# Designing a minibinder against a DUF4142 domain-containing protein

The target is a DUF4142 domain-containing protein, and the sequence shown may be one domain of it.

Target sequence: MFAKFSTAVAAVCLLTMPAFAQGAKLTDPQIAHIAYTAGVIDVTAARQALTKSQNKEVRAFADDMVRDHEAVNKQALDLVKKLKVTPEDNDTSRALTKQAADKQAELAKLSGPAYDKAYVANEVAFHKVVDDALAKQLIPSASNAELKGLLETGLKIFEGHLQHAEHALAGLK

Starting minibinder: EEEEEELDEEELEALKAALKANQDRMDEVLEQMNEVMKSKGIDPEEAEEKLQALLAIYGILSAPEKAYLEIIEKN

Predicted complex (target, then binder):
């Protein structure tokens, strides 16, 4: 069942995206806030999965998410303290936070294999968007070399997580 | 307590409801993008930030829609 709803509006938005992408500049405090927020979202999602899933592979993936993102988030907090930079809230951080809360509520209504499949599918989607944002927006916009380096490390970790999530999803289908 | 790939009837209906909720949020995001693009007097940099955020959210929603549909059709 392939609904054609919203296709025309989506196509128009995609065609105009490059012109809008040229206007905004992210500051290092905003970049740090976005990256930290993405990590918190993943830890929160993984902790829900650890309460709901009995699938050993899903739970192993979720354990890795908690471990790796908490480690990177700690490095990020240590760095902003060293640089005396206060992470700054922004439209992207707020949109990510709202979407994550809505998704967590949506997934909470699922159980068993349906939960497992949906959780991993959503993690694939989330990591694809975040990896793209890191590579094309956050890393190029970062001014401080240490922040840029941490973002590059984070991107490599997220790319590994994406591959792990894609593998897990394929095993669930 | 074995892991199963197929969904029972209750799980399938819950996933269809989750798909519906996901599709409704996609439509809401598209409407919000349209509202930003039609806004008069909005600071162009503010509009850009809002559109970039909304486009990211649309991307996060569109991939699970396909996955949900594939899972539902398989069962």
């Amino acid at each position: 069942m392939f609904a054609k709803f919203s296709t025309a509006v989506a196509a128009v938005c995609l065609l105009t995206m490059p012109a809008f992408a040229q206007g905004a500049k992210l500051t290092d405090p905003q970049i740090a806030h976005i990256a930290y927020t993405a990590g918190v979202i993943d830890v929160t999602a993984a902790r829900q999965a650890l309460t709901k899933s009995q699938n050993k592979e899903v739970r192993a993936f979720a354990d890795d998410m908690v471990r790796d993102h908490e480690a990177v988030n700690k490095q990020a907090l240590d760095l902003v303290k060293k640089l005396k930079v206060t992470p700054e809230d922004n439209d992207t951080s707020r949109a990510l936070t709202k979407q994550a809360a809505d998704k967590q509520a949506e997934l909470a209504k699922l159980s068993g294999p349906a939960y497992d499949k949906a959780y991993v599918a959503n993690e694939v989607a989330f990591h694809k968007v975040v990896d793209d944002a890191l590579a094309k927006q956050l890393i190029p916009s970062a001014s401080n070399a240490e922040l840029k380096g941490l973002l590059e490390t984070g991107l490599k970790i997220f790319e590994g997580h994406l591959q792990h999530a894609e593998h897990a999803l394929a095993g669930l289908k | 307590e074995e892991e199963e790939e197929e969904l029972d009837e209750e799980e399938l209906e819950a996933l269809k409801a989750a798909l519906k909720a996901n599709q409704d949020r996609m439509d809401e995001v598209l409407e919000q993008m349209n509202e930003v693009m039609k806004s008069k007097g909005i600071d162009p940099e503010e509009a850009e930030e809002k559109l970039q955020a909304l486009l990211a959210i649309y991307g996060i929603l569109s991939a699970p829609e396909k996955a949900y549909l594939e899972i539902i059709e398989k069962n």

Nothing here has been measured in a lab: the structures are computed, and each effect is called from a structure prediction model's own confidence in the interface.

## The N-terminal loop and the end of helix 2

The starting design is the first incumbent. The first variant is E5N/I71V. In the incumbent, the binder's E5 sits in the N-terminal loop, where its backbone hydrogen-bonds to the target's K117. I71, near the end of the binder's helix 2, rests against the same lysine. The pair is predicted to be strongly deleterious, and the incumbent stays. The model no longer places either residue with confidence, so there are no new contacts to read, and the loss can't be assigned to one mutation.

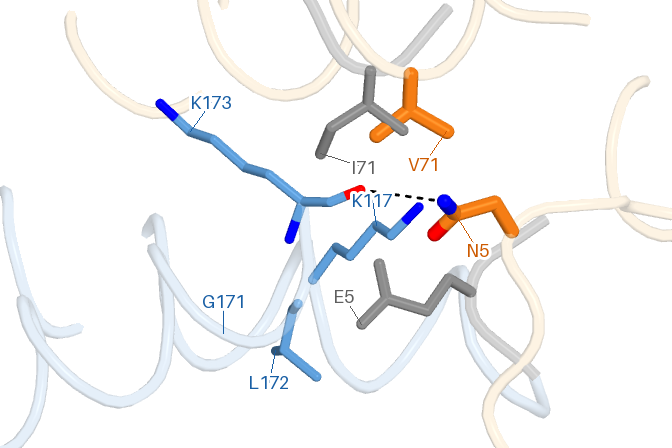
Close-up of E5N/I71V near the target's K117, G171, L172 and K173, with old side chains in gray, new ones orange and the target's residues blue. Here and below, any dashes link polar atoms that lie close in one sampled model; a bond that most other predictions lack is treated as absent in the text.

Next comes E45F/K74R. Both residues are on helix 2, E45 near its start and K74 at its far end. E45 has no steady contact with the target, and K74 only grazes the target's K173. This variant is expected to be a much weaker binder, so it is dropped. Its placement is uncertain too, and since both old residues sat at the margins, the contacts don't explain so large a drop.

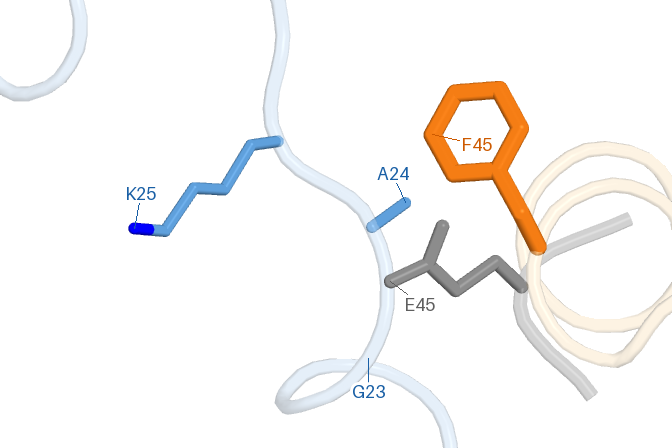
Close-up of E45F, laid onto the earlier design's pose, with the target's G23, A24 and K25.

## Along helix 2

E48R/I60V changes two residues with more to do. The binder's E48 packs against the target's F20 and A24, and its side chain hydrogen-bonds to the backbone of A21. I60, further along the helix, lies against Q99, F126 and V129. The variant falls far behind in the prediction, and the incumbent is kept. No reliable pose emerges. Reversing the charge at 48 and trimming oily bulk at 60 are both plausible costs, but the pair doesn't separate them.

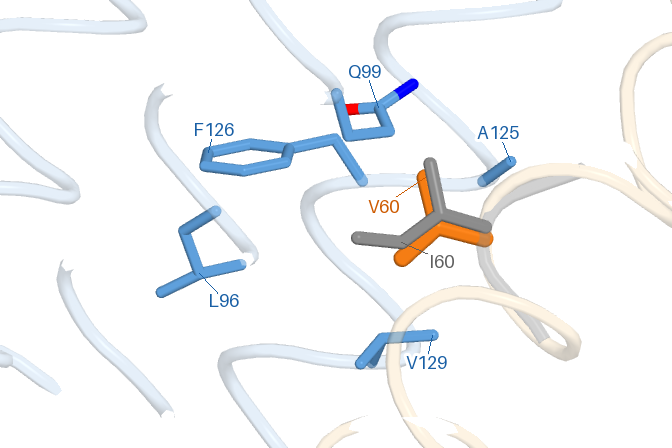
Close-up of I60V, laid onto the earlier design's pose, with the target's L96, Q99, A125, F126 and V129.

I71L/K74Y returns to the end of the helix, where I71 covers the target's K117 and K74 brushes K173. The prediction is a large loss, and the design reverts. Leucine is as oily as isoleucine and about the same size, so the known contacts give no clear reason, and the model is again unsure where the new side chains go.

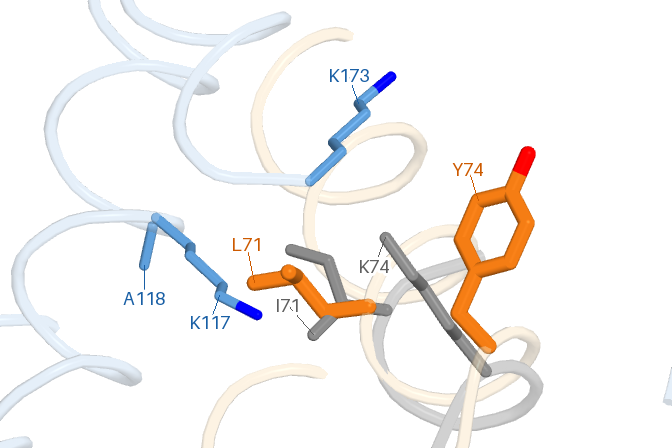
Close-up of I71L/K74Y, laid onto the earlier design's pose, with the target's K117, A118 and K173.

In E48D/E49R, the first mutation shortens the acid that touches F20, A24 and A21. The second reverses the charge of E49, which sits close to the target's D91, acid beside acid. The variant is expected to reduce affinity greatly and is not carried forward. Arginine ought to suit D91 better on charge alone, yet any such benefit doesn't rescue the pair. Aspartate's shorter reach may be part of the problem, though without a confident pose this remains a guess.

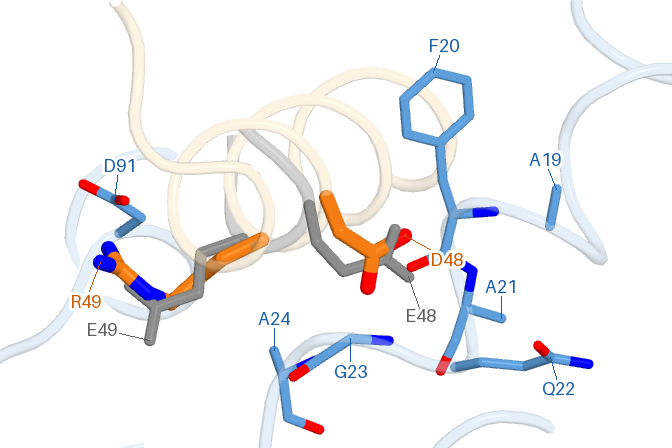
Close-up of E48D/E49R, laid onto the earlier design's pose, with the target's A19, F20, A21, Q22, G23, A24 and D91.

## The middle of helix 2, beside L96 and V129

A56L/G59A adds bulk at two small residues, each of which only skims the target's V129. The variant is predicted to be strongly beneficial and becomes the incumbent. L56 now packs on L96 and V129, A59 rests on V129, and the unchanged L61 gains contact with Q99. The likely reason is that larger oily side chains cover more of this oily patch, though the two mutations share the credit.

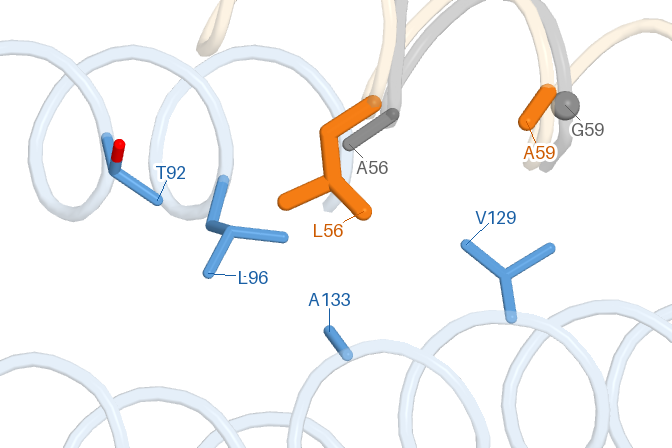
Close-up of A56L/G59A with the target's T92, L96, V129 and A133.

## The last turns of helix 2

A67L/K74S pairs another enlargement with a reduction. A67 makes slight contact with the target's A121, and K74 still only grazes K173. The variant comes out ahead in the prediction and is the new incumbent. L67 packs on A121 and L169, while S74 has no steady partner and the binder's E4 lets go of K173. The added oily contact at 67 may outweigh those small losses, but the mutations were not tested apart.

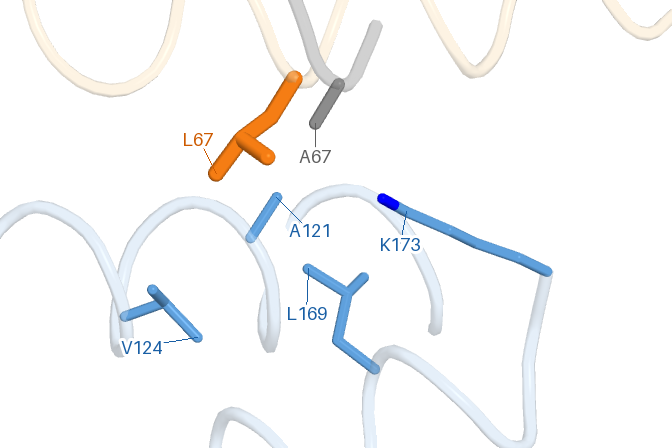
Close-up of A67L with the target's A121, V124, L169 and K173.

E5N/P64M brings back the loop mutation from the first variant, now in a changed background. E5 still offers its backbone to K117, and P64, on helix 2, packs on the target's N122 and A125. The pair is expected to enhance affinity, and it is carried forward. N5 keeps the backbone hydrogen bond, adds one from its side chain to the backbone of G171, and packs on L172. M64 spreads over A118, A121, N122 and A125.

Elsewhere the changes are mixed. L15 gains L110 and Y68 gains packing on E106, but L67 loses L169, and Y68 loses both its packing on A118 and its hydrogen bond to N122. The broader contact made by methionine's long, oily side chain is one plausible source of the gain.

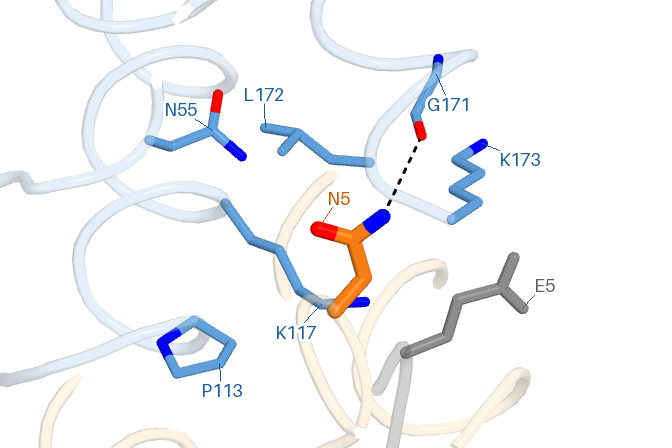
Close-up of E5N with the target's N55, P113, K117, G171, L172 and K173.

## The helix 2 core again

L56M/A63G alters L56, which covers L96 and V129, and A63, which packs on A125. The effect is predicted to be neutral, so the incumbent stays. M56 touches T92 and L96 instead, G63 hardly meets A125, L67 regains L169, and M64 loses A125. Methionine is about as large and oily as leucine, which fits the small effect.

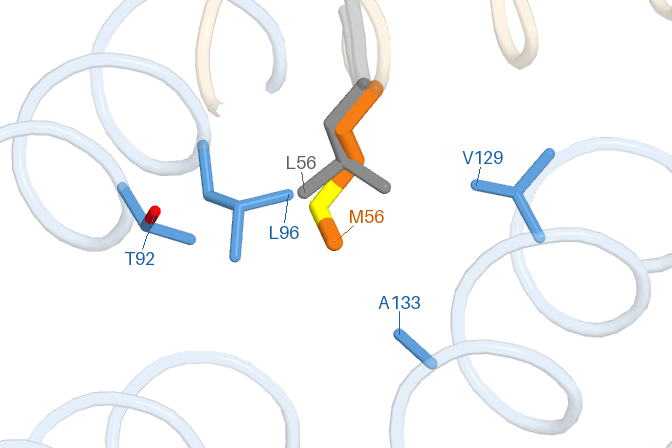
Close-up of L56M with the target's T92, L96, V129 and A133.

E48M/I60A revisits two earlier positions. E48 now forms a salt bridge with the target's K25, and I60 packs on F126 and V129. The variant is predicted to be far weaker and is rejected. The binder shifts to a different pose, where M48 has no steady contact and A60 only skims V40 and T97. Methionine can't form a salt bridge and alanine offers little oily surface, so either change could contribute.

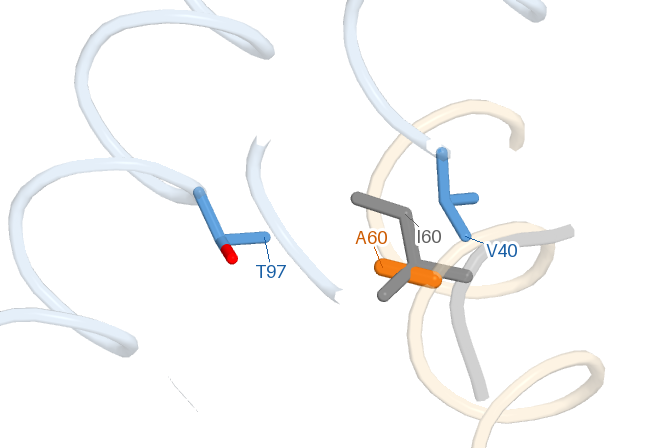
Close-up of I60A, with the old binder laid onto the new pose, and the target's V40 and T97.

## Helix 1 and its neighbors

E11V/A59I joins a helix 1 residue to one on helix 2. E11 packs on the target's A114, and A59 on V129. The prediction is strongly deleterious, and the incumbent holds. The pose moves, leaving V11 against K84 and I59 without a steady partner. Isoleucine may be too bulky where alanine fits, but the loss of E11's charge is tested at the same time.

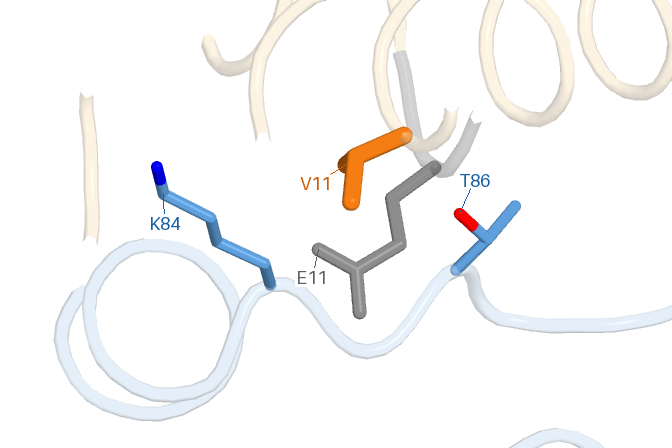
Close-up of E11V, with the old binder laid onto the new pose, and the target's K84 and T86.

L61D/M64Q makes two oily helix 2 residues polar. L61 only just reaches Q99, while M64 packs on A118, A121, N122 and A125. No real change in affinity is predicted, and the variant isn't adopted. D61 hydrogen-bonds to Q99. Q64 does so to Q99 and K103 and still packs on N122 and A125. I60 gains V130, and Y68 regains A118 and N122, while L15 loses L110 and L56 loses V129. New polar contacts seem to offset lost oily ones.

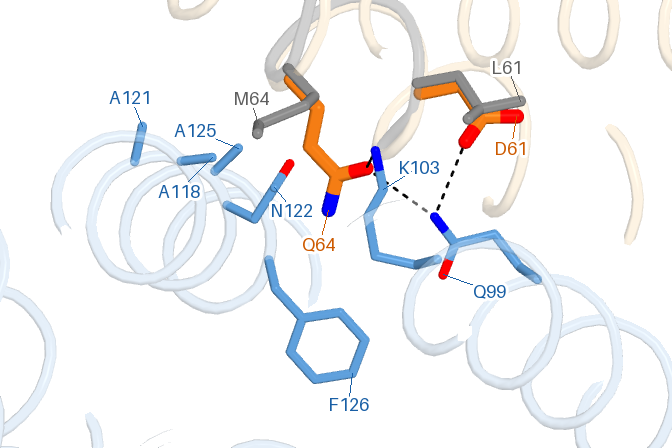
Close-up of L61D/M64Q with the target's Q99, K103, A118, A121, N122, A125 and F126.

E11T/E70Q removes two negative charges. E11 packs on A114, and E70, late in helix 2, lightly touches K173. The variant lands far behind in the prediction, and the incumbent remains. In another shifted pose, T11 skims K84 and T86, and Q70 packs on L77. Losing acidic character may matter, but the contacts don't show which site is responsible.

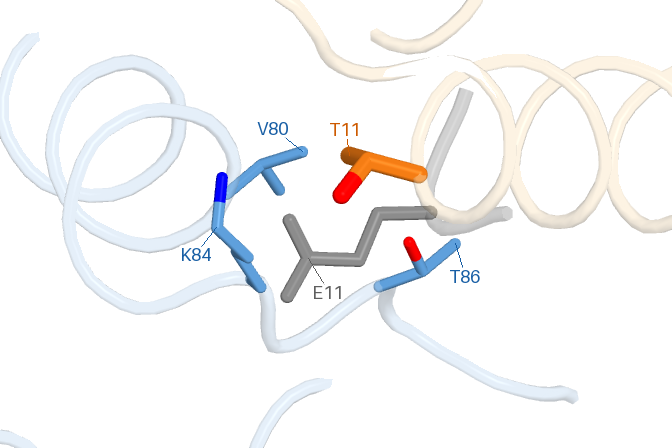
Close-up of E11T, with the old binder laid onto the new pose, and the target's V80, K84 and T86.

A21L/E49L places leucine on both helices. A21 barely meets the target's E106, and E49 still sits beside D91. The predicted effect is neutral, so nothing is carried over. L21 packs on E106 and L49 on A24 and L26. Removing the like charge near D91 could help, yet the added contacts bring no clear gain.

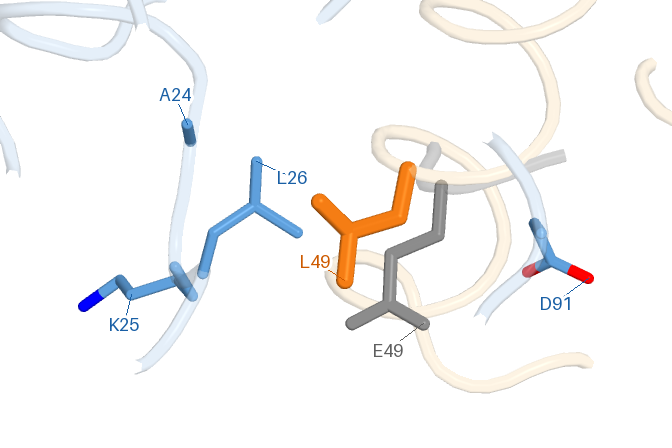
Close-up of E49L with the target's A24, K25, L26 and D91.

N22S/L56V shortens two side chains. N22, on helix 1, hydrogen-bonds to the target's K103, and L56 packs on L96 and V129. The variant is expected to be a weaker binder, and the incumbent is retained. The pose changes, S22 finds no steady contact, and V56 meets A101 and Q104 instead. Both replacements are smaller, which may leave them unable to hold the original contacts.

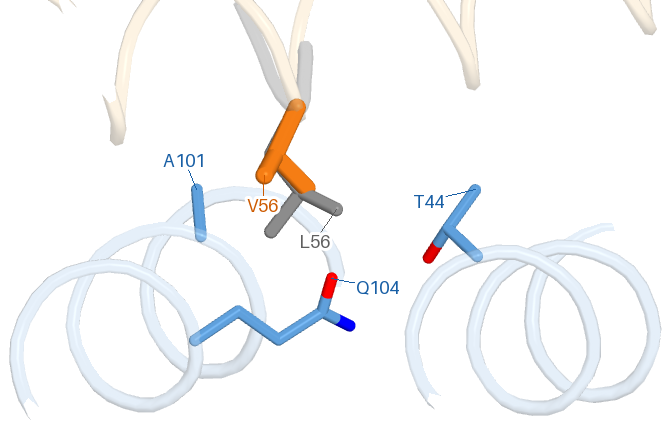
Close-up of L56V, with the old binder laid onto the new pose, and the target's T44, A101 and Q104.

## The complete interface

The overall best design is the E5N/P64M variant, which also carries A56L, G59A, A67L and K74S. It is predicted to be a far stronger binder than the starting design.

Final minibinder: EEEENELDEEELEALKAALKANQDRMDEVLEQMNEVMKSKGIDPEEAEEKLQALLLIYAILSAMEKLYLEIIESN

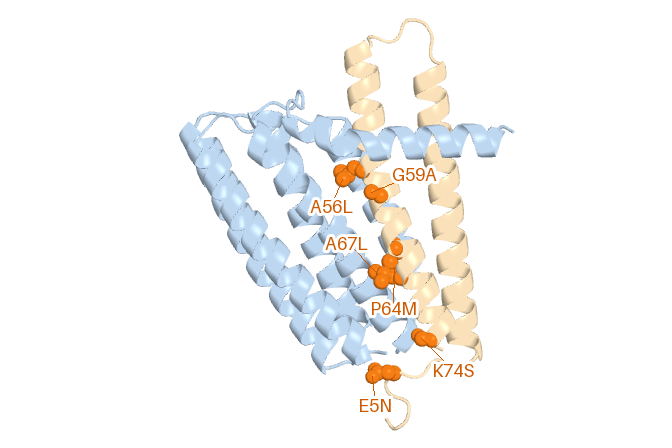
The whole final complex, with the target pale blue, the binder pale orange, and side chains that differ from the start as orange spheres.

## What this target wants from a binder

The predictions favor an oily face on helix 2 against the target's L96, Q99, A121, A125, F126 and V129. Position 56 suits a large oily side chain: leucine arrived with a large gain, methionine was neutral, and valine was in a weaker pair. Position 59 seems to want something small, with alanine favored over isoleucine. Isoleucine is the safest choice at 60, since both smaller replacements came with large losses. Leucine at 67 and methionine at 64 accompany gains, though glutamine at 64 was neutral in its pair.

Around this face, polar and charged residues appear to help. Glutamate at 48 can reach K25, and arginine, aspartate and methionine there all sat in much weaker variants. Keeping E11 and N22 is also prudent. N5 can reach G171 and L172, but its benefit may depend on the background, because it appeared in both a losing and a winning pair. I71 is best left alone, as even close relatives came with large losses, while position 49 tolerated leucine.

What to avoid, then, is trimming the oily core, crowding position 59, or casually replacing the acids at 11 and 48. Every variant changed two residues at once, so these are leanings for each position, not isolated effects.